# Fitting a minibinder to a helical surface of a response regulator

The site on this two-component response regulator from Cyclobacterium qasimii posed a mixed chemical problem. Aliphatic and aromatic side chains lay along a mostly helical surface, with lysine, arginine and acidic residues close by. A binder had to cover the nonpolar groups while leaving the charges either solvated or paired.

Target sequence: MNSGRFILIDNDAVNNFLCKLYIKRVSPEIEIVDFILAKECFRYLEEAYSNNSPKPTVLFLDIIMPIMSGWDFLENFNLLDQKIKDQITIYILSSSVDSKDIDFSANNKYIKEYLVKPITLKAIETVYKENNFAS

Starting minibinder, 77 residues: ERLERLYEIGEELLDSYDRMIEDGESFSDVRDELDDDDDDNSSFISEFLADGDLSDEEIQERVLQALRRLLEKFRRQ

Computed backbone of the complex, before any changes:
Amino acid sequence: MNSGRFILIDNDAVNNFLCKLYIKRVSPEIEIVDFILAKECFRYLEEAYSNNSPKPTVLFLDIIMPIMSGWDFLENFNLLDQKIKDQITIYILSSSVDSKDIDFSANNKYIKEYLVKPITLKAIETVYKENNFAS
Amino acid sequence: ERLERLYEIGEELLDSYDRMIEDGESFSDVRDELDDDDDDNSSFISEFLADGDLSDEEIQERVLQALRRLLEKFRRQ
Repeated sequence: MNSGRFILIDNDAVNNFLCKLYIKRVSPEIEIVDFILAKECFRYLEEAYSNNSPKPTVLFLDIIMPIMSGWDFLENFNLLDQKIKDQITIYILSSSVDSKDIDFSANNKYIKEYLVKPITLKAIETVYKENNFAS
Repeated sequence: ERLERLYEIGEELLDSYDRMIEDGESFSDVRDELDDDDDDNSSFISEFLADGDLSDEEIQERVLQALRRLLEKFRRQ
């Protein structure tokens, strides 16, 4: 039984789709939920954790998004119930190679790692292994 | 059905990309294998892989463009 979940937040649906294709190669049965609007993800997080059924979650977060950037998402994420936050490991997935963005992410306690687009199969395999989603 | 077909085409595009980048297969050889198939999906995919001698960056961009057009087609149906 696969108990983990991937959440994908990127305003460009192509990146979400590419991620899904690679994730399905690594774990065909794992739950994947994607959003092009960051605020819809917050609604989902509150609903999905309402039943006390904890689920280890990897979240891929794009920084460059209109309306609510990935940095804005992280500020609001900090305000969530600790019970929700404890289940979620955040990876940045962005086209930005700006050293300021990379350095800022390295100093943020919620961010596990900064990944540069496009996502690769090797990156997904590494993330899957690191989060111990196996059987 | 439509969602399953979307993922099938997307996976085939991604497999073509991986063969060119990781396995070193020529662009024209991958395209020729797709052209032997009567499937509408193969025609769509081979159109995006039409030119040979692409750099790794050009191949990646073509695959992303193909995925984008695939998603647009799915949404309109």

The binder presented helices 1 and 4 to the target. At each step a script chose mutations and applied them to the parent sequence, meaning the best design so far. All structures and binding outcomes were computational estimates, and none was measured.

## Helix 4 and the patch around target F17

The first step combined I21M and L71Y. Binder I21 had no steady contact with the target, while L71 rested on target A13, V14 and F17. Predicted affinity worsened. The model could not place the variant with confidence, so there were no contacts to say which mutation was responsible.

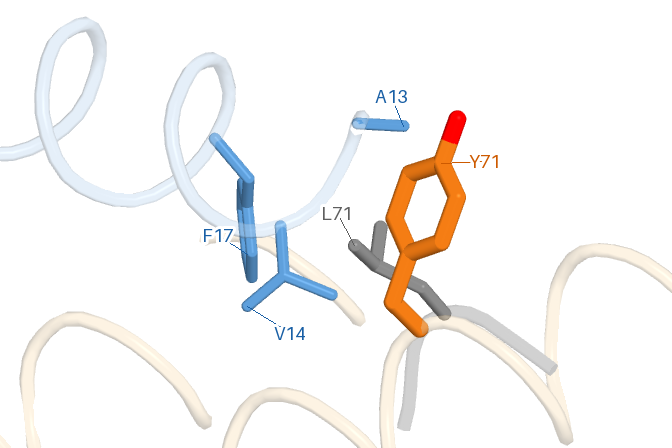
L71Y beside target A13, V14 and F17, with the old side chain in gray, the new one in orange and target residues in blue. Each close-up shows one of several predicted models, with close polar atoms joined by dashes; some don't hold up in repeat predictions, and the text doesn't count them.

The next step put L71Y, at that same patch, together with I59V and F74I, at helix 4 positions without steady target contacts. Modelled binding was worse than that of the parent sequence, again without a reliable pose. Both losses shared the tyrosine, but its companion mutations could equally have disturbed the binder's own packing.

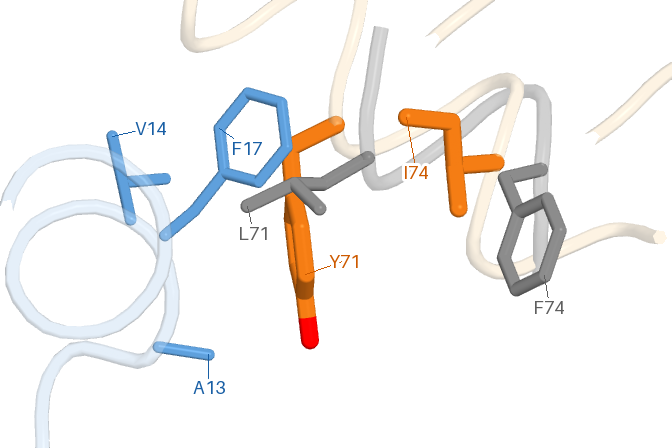
L71Y and F74I, with target A13, V14 and F17.

Then came E11Q, L67M and R68Y. Binder E11 had formed a salt bridge with target R25, L67 had touched target F17, and R68 had paired with target D12 while leaning on V14. The model expected binding to fall. No dependable complex emerged, though removing charge partners at both ends of the site was a plausible cause.

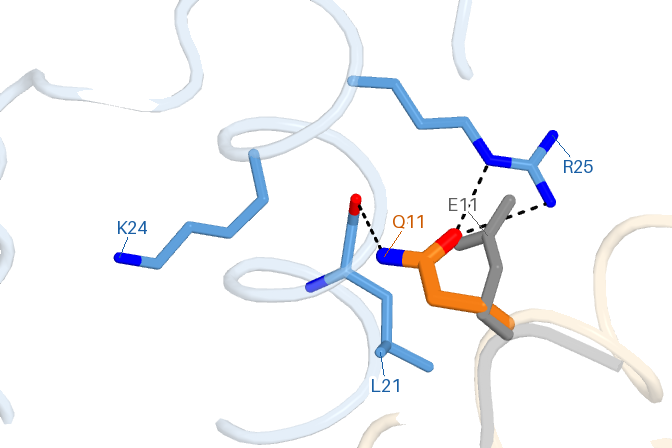
E11Q near target L21, K24 and R25.

L67K and L71A changed two leucines that met target F17, the latter also reaching A13 and V14. Introduced into the parent sequence, they produced a predicted loss in binding. The geometry was uncertain, but a charged lysine and a short alanine probably made poor cover for an aromatic ring.

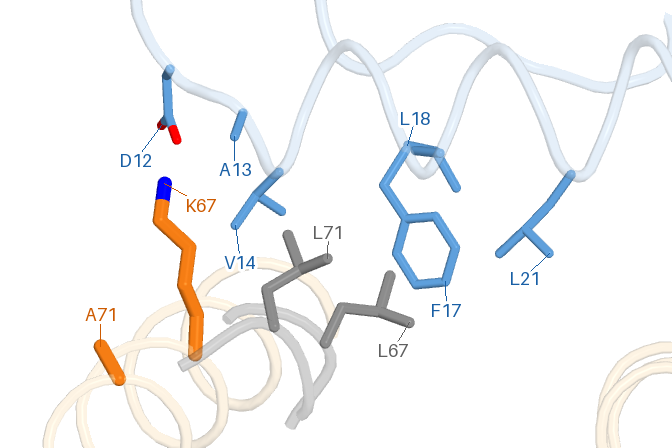
L67K and L71A laid onto the earlier design's pose, with target D12, A13, V14, F17, L18 and L21.

## The face shared by helices 1 and 4

L6D, L14R and L70E followed. Binder L6 and L70 had lain against target F17, and L14 against target L18, L21, Y22 and R25. The variant was computed as likely looser than the parent sequence, and its placement was unresolved. Burying charges where leucines had been would carry a desolvation cost, which may explain the result.

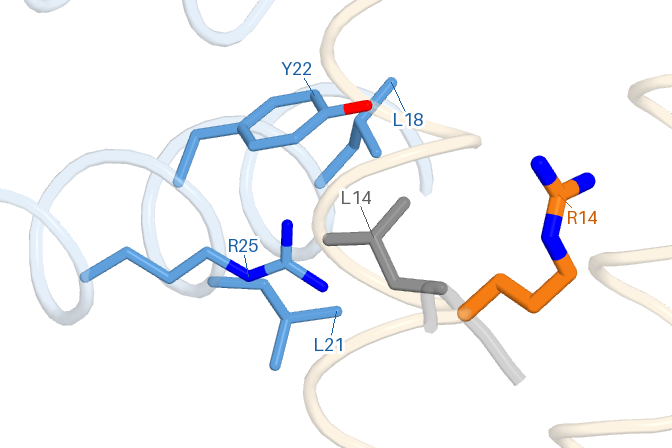
L14R superimposed on the earlier design's pose, with target L18, L21, Y22 and R25.

G10K and L71S altered a glycine that only grazed target F17 and L21, and the leucine over target A13, V14 and F17. With both introduced, binding was predicted to weaken. There was no trustworthy structure to inspect; lysine may have crowded a nonpolar gap, and serine offered little surface for packing.

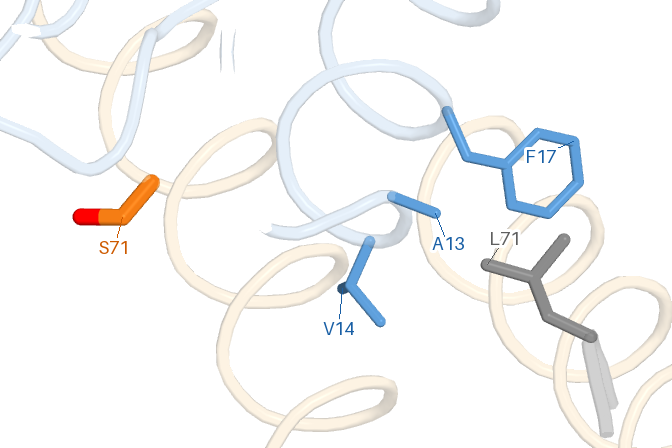
L71S laid onto the earlier design's pose, beside target A13, V14 and F17.

L14A shortened the leucine facing target L18, L21, Y22 and R25, while R68F replaced the arginine that engaged target D12 and V14. Computed affinity declined. The model settled on no convincing arrangement, so lost packing and a lost salt bridge remained only likely explanations.

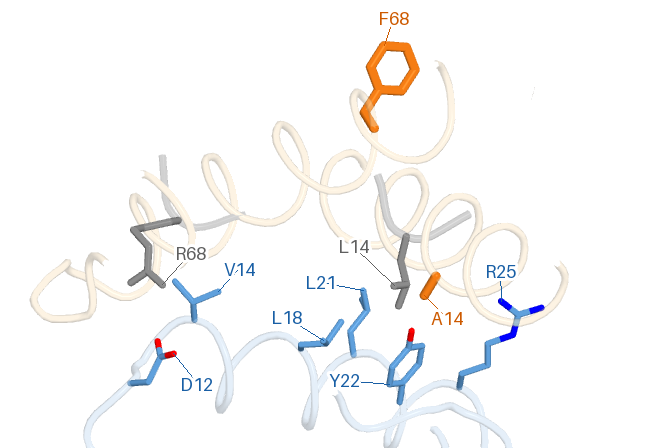
L14A and R68F, with target D12, V14, L18, L21, Y22 and R25.

The next step paired V63F with L71Y. Binder V63 had made no consistent target contact, and L71 still covered target A13, V14 and F17. Predicted binding was far better than that of the parent sequence, and both mutations were carried forward. F63 reached target L18, and Y71 kept the leucine's partners. Binder D18 gained a hydrogen bond to target Y22 and L67 picked up target V14, while L14 lost target L18 and L70 lost target F17.

The phenylalanine probably filled space that valine could not reach. Since L71Y had appeared in two losing variants, V63F was the tempting explanation, but it was never tested alone and the two rings may have worked together.

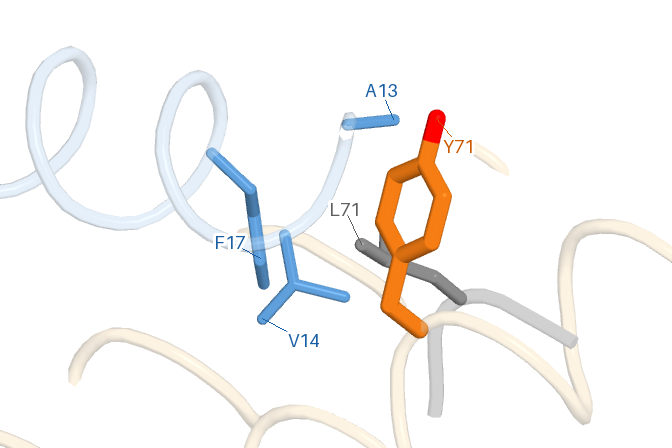
L71Y against target A13, V14 and F17.

## The polar edge at target R25

E11D, D18V and D29E came next. Binder E11 and D18 had both paired with target R25, D18 also hydrogen-bonding to target Y22, whereas D29 in helix 2 had no steady partner. The model expected binding to hold, and the parent sequence was retained. D11 kept the salt bridge and added a backbone hydrogen bond with target R25, while V18 only brushed target Y22. Binder D15 now paired with that arginine, perhaps compensating for the missing aspartate.

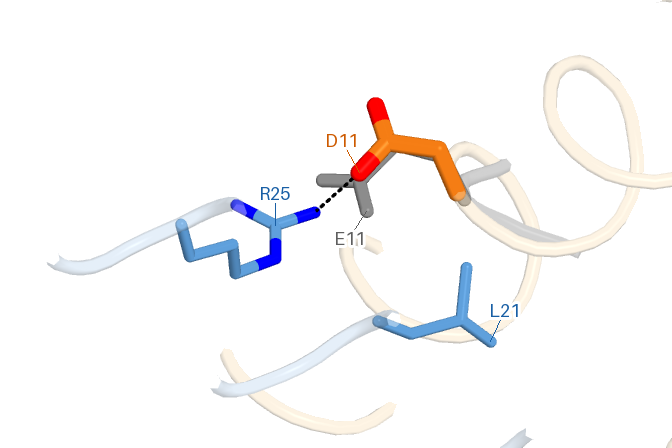
E11D beside target L21 and R25.

D18V was tried again, now with D51G and G52D. It removed the same links to target Y22 and R25; neither loop residue had engaged the target. In the parent sequence, these mutations produced a predicted gain in binding, and all three were kept. V18 lay against target R25, whose salt bridge passed to binder D15 as E11 let go. Binder Y7 gained a hydrogen bond to target K20, Q60 lost target P118, L67 lost target V14, and E22 came near the like-charged target E125.

The loop still made no steady contact, though moving its glycine might have eased the backbone geometry. With D18V also present in the preceding neutral step, the gain could not be assigned to valine alone.

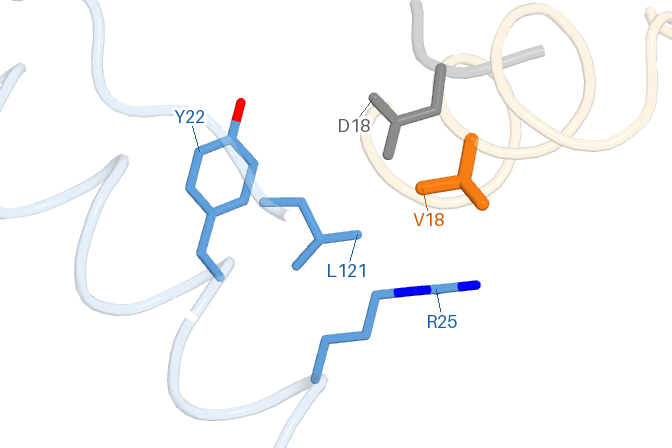
D18V with target Y22, R25 and L121.

## The binder's aromatic contacts

Y7D, V18E and R68Y were applied together. Binder Y7 had spanned target F17, K20, L21 and K24, V18 had touched target R25, and R68 had held target D12 and V14. The variant was predicted to be much looser, and could not be positioned reliably. Losing the broad tyrosine surface or the arginine's salt bridge could each have contributed.

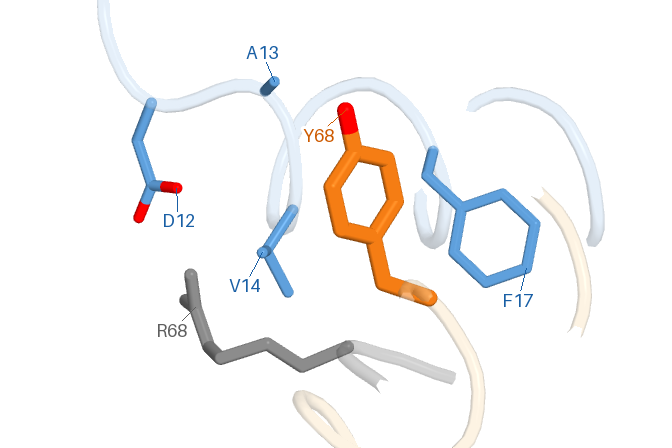
R68Y near target D12, A13, V14 and F17.

F63V and Y71L restored two starting residues. In the parent sequence, F63 touched target L18 and Y22, and Y71 covered target A13, V14 and F17. If both were reverted, the prediction ran, binding would weaken greatly. No well-defined pose remained. This supported the value of the aromatic pair without separating its members.

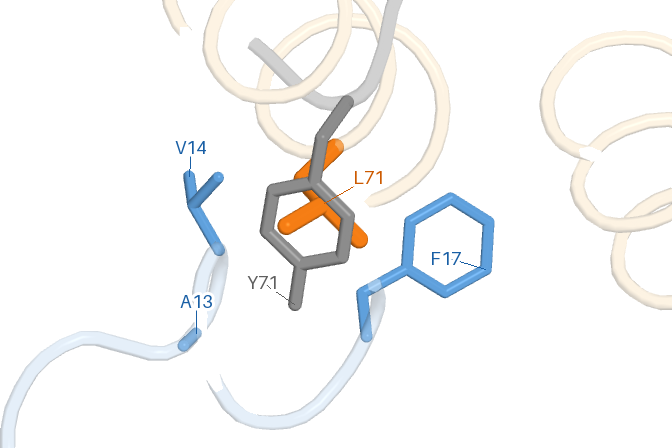
Y71L at target A13, V14 and F17.

Y7E, L14K and Y71Q replaced, respectively, the tyrosine over target F17, K20, L21 and K24, the leucine on target L21, Y22 and R25, and the tyrosine on target A13, V14 and F17. Modelled affinity dropped sharply. The binding mode became uncertain, presumably because so much nonpolar contact surface had turned polar at once.

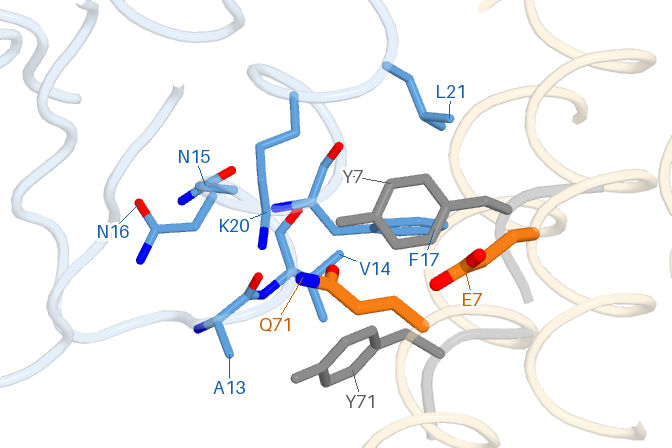
Y7E and Y71Q laid onto the earlier design's pose, with target residues including A13, V14, F17, K20 and L21.

## The middle of the site and its surroundings

The following step made R5H, G10A and F44V. Of the old residues, only G10 approached the target, lightly touching its F17 and L21. Computed binding was better than that of the parent sequence, and the three mutations were adopted. A10 now packed against both target residues, while H5 and V44 made no steady contact. Binder E11 met target L21 and regained its salt bridge to R25, as Y7 released target K20 and V18 released target R25.

A methyl group plausibly filled the small gap, and alanine also favors a helix more than glycine does. Indirect effects from the other two mutations could not be excluded.

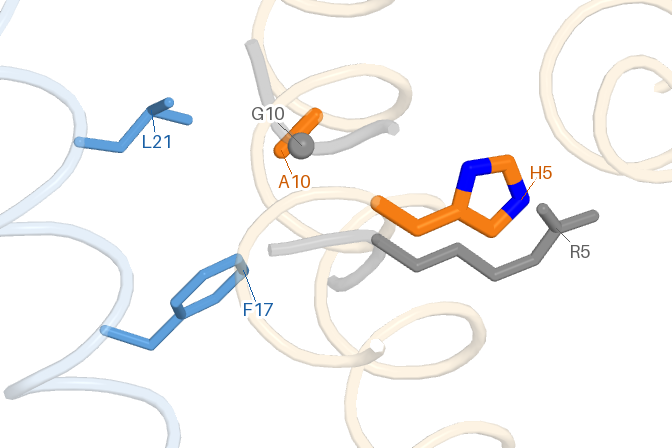
G10A and R5H, with target F17 and L21.

S16A, E61R and R76Q all changed residues without regular target partners. For this set, the model expected binding to fall. The new side chains found no partners either. Elsewhere, binder F63 moved from target Y22 to L18, L64 lost target L18, and Q60 and L67 gained target P118 and V14, respectively. These shifts did not clearly explain the loss.

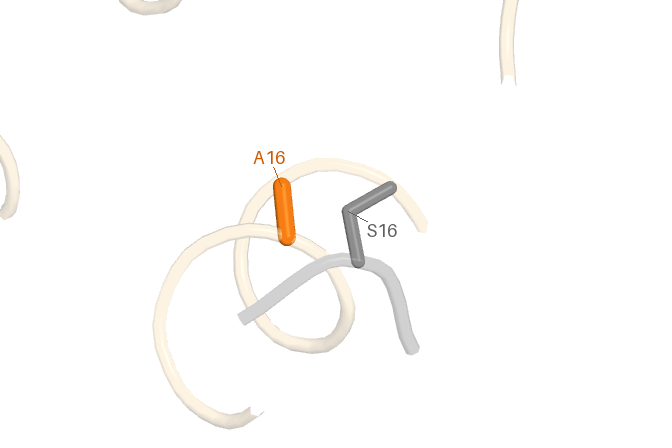
S16A, with no target residue near enough to be drawn.

I21M and L64M changed an isoleucine with no steady target contact and a leucine that bridged target L18 and P118. Placed in the parent sequence, they produced a loss in modelled binding. M21 remained unengaged, and M64 kept only target L18. Binder L67 traded target L21 for V14, F63 traded target Y22 for L18, and Q60 reached target P118. Branched leucine may have fitted better than flexible methionine, although I21M had also been part of an earlier loss.

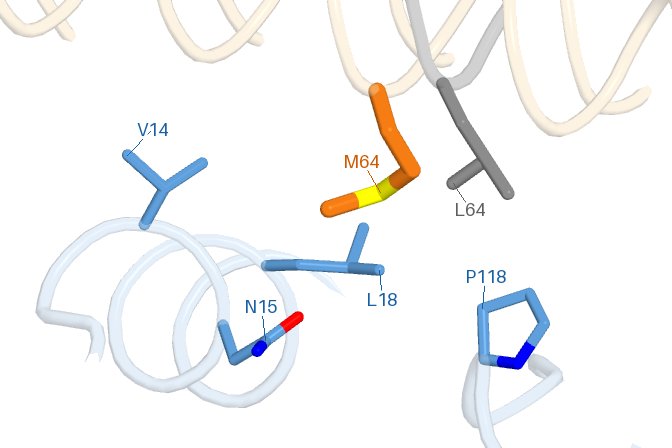
L64M among target V14, N15, L18 and P118.

Next were Y7S, A10V and E22Y. Binder Y7 had covered target F17, L21 and K24, A10 had met target F17 and L21, and E22 had sat near target E125. The calculation put this variant as likely far looser. S7 had no lasting contact, V10 kept alanine's partners, and Y22 touched target L121 and hydrogen-bonded to the backbone of target K122. Among other shifts, binder L6 lost target F17 and E11 lost target L21. The missing ring, possibly with crowding by valine, seemed to outweigh the new peripheral contacts.

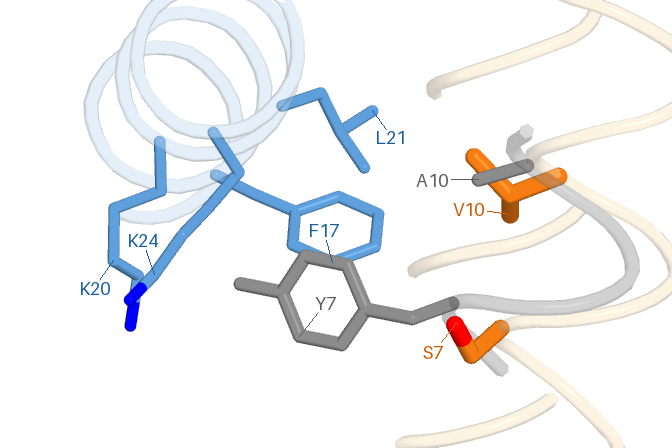
A10V and Y7S, with target F17, K20, L21 and K24.

L34V, S43E and K73L lay in a loop, helix 3 and helix 4, where none of the old residues steadily touched the target. With these introduced, binding was expected to stay about the same, and the parent sequence stood. The replacements also stayed out of contact, consistent with that outcome.

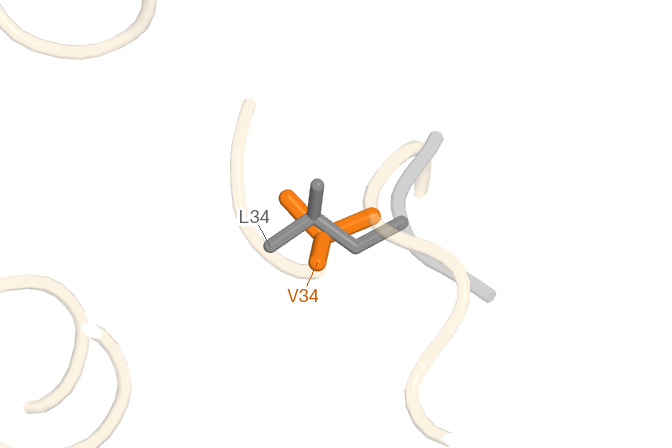
L34V, with no target residue within drawing range.

## The interface as a whole

The best design came from the step that introduced R5H, G10A and F44V, and it also carried D18V, D51G, G52D, V63F and L71Y. Its predicted binding was far better than that of the starting design, and its interface was modelled with confidence.

Final sequence: ERLEHLYEIAEELLDSYVRMIEDGESFSDVRDELDDDDDDNSSVISEFLAGDDLSDEEIQERFLQALRRLYEKFRRQ

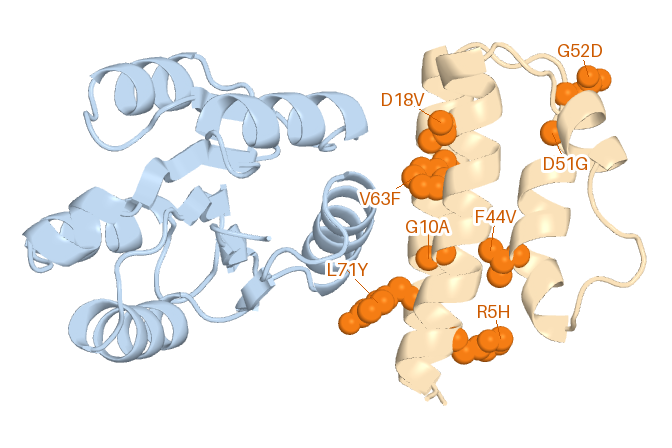
The whole final complex, with the target in pale blue, the binder in pale orange and side chains that differ from the start as orange spheres.

The predictions favored continuous nonpolar cover over target A13, V14, F17, L18, L21 and Y22. On the binder, that meant aromatic rings at positions 7, 63 and 71, leucines at 6, 14, 64 and 67, and a small alanine at 10. Complementary charges sat at the ends, with binder R68 facing target D12, and binder E11 and D15 facing target R25.

Because mutations always came in groups, these preferences were firmer as a pattern than at any single position. The predictions argued against putting charges into the nonpolar center, shrinking its large side chains, or exchanging binder R68 for an aromatic residue. They favored a closely filled hydrophobic face with salt bridges at its edges.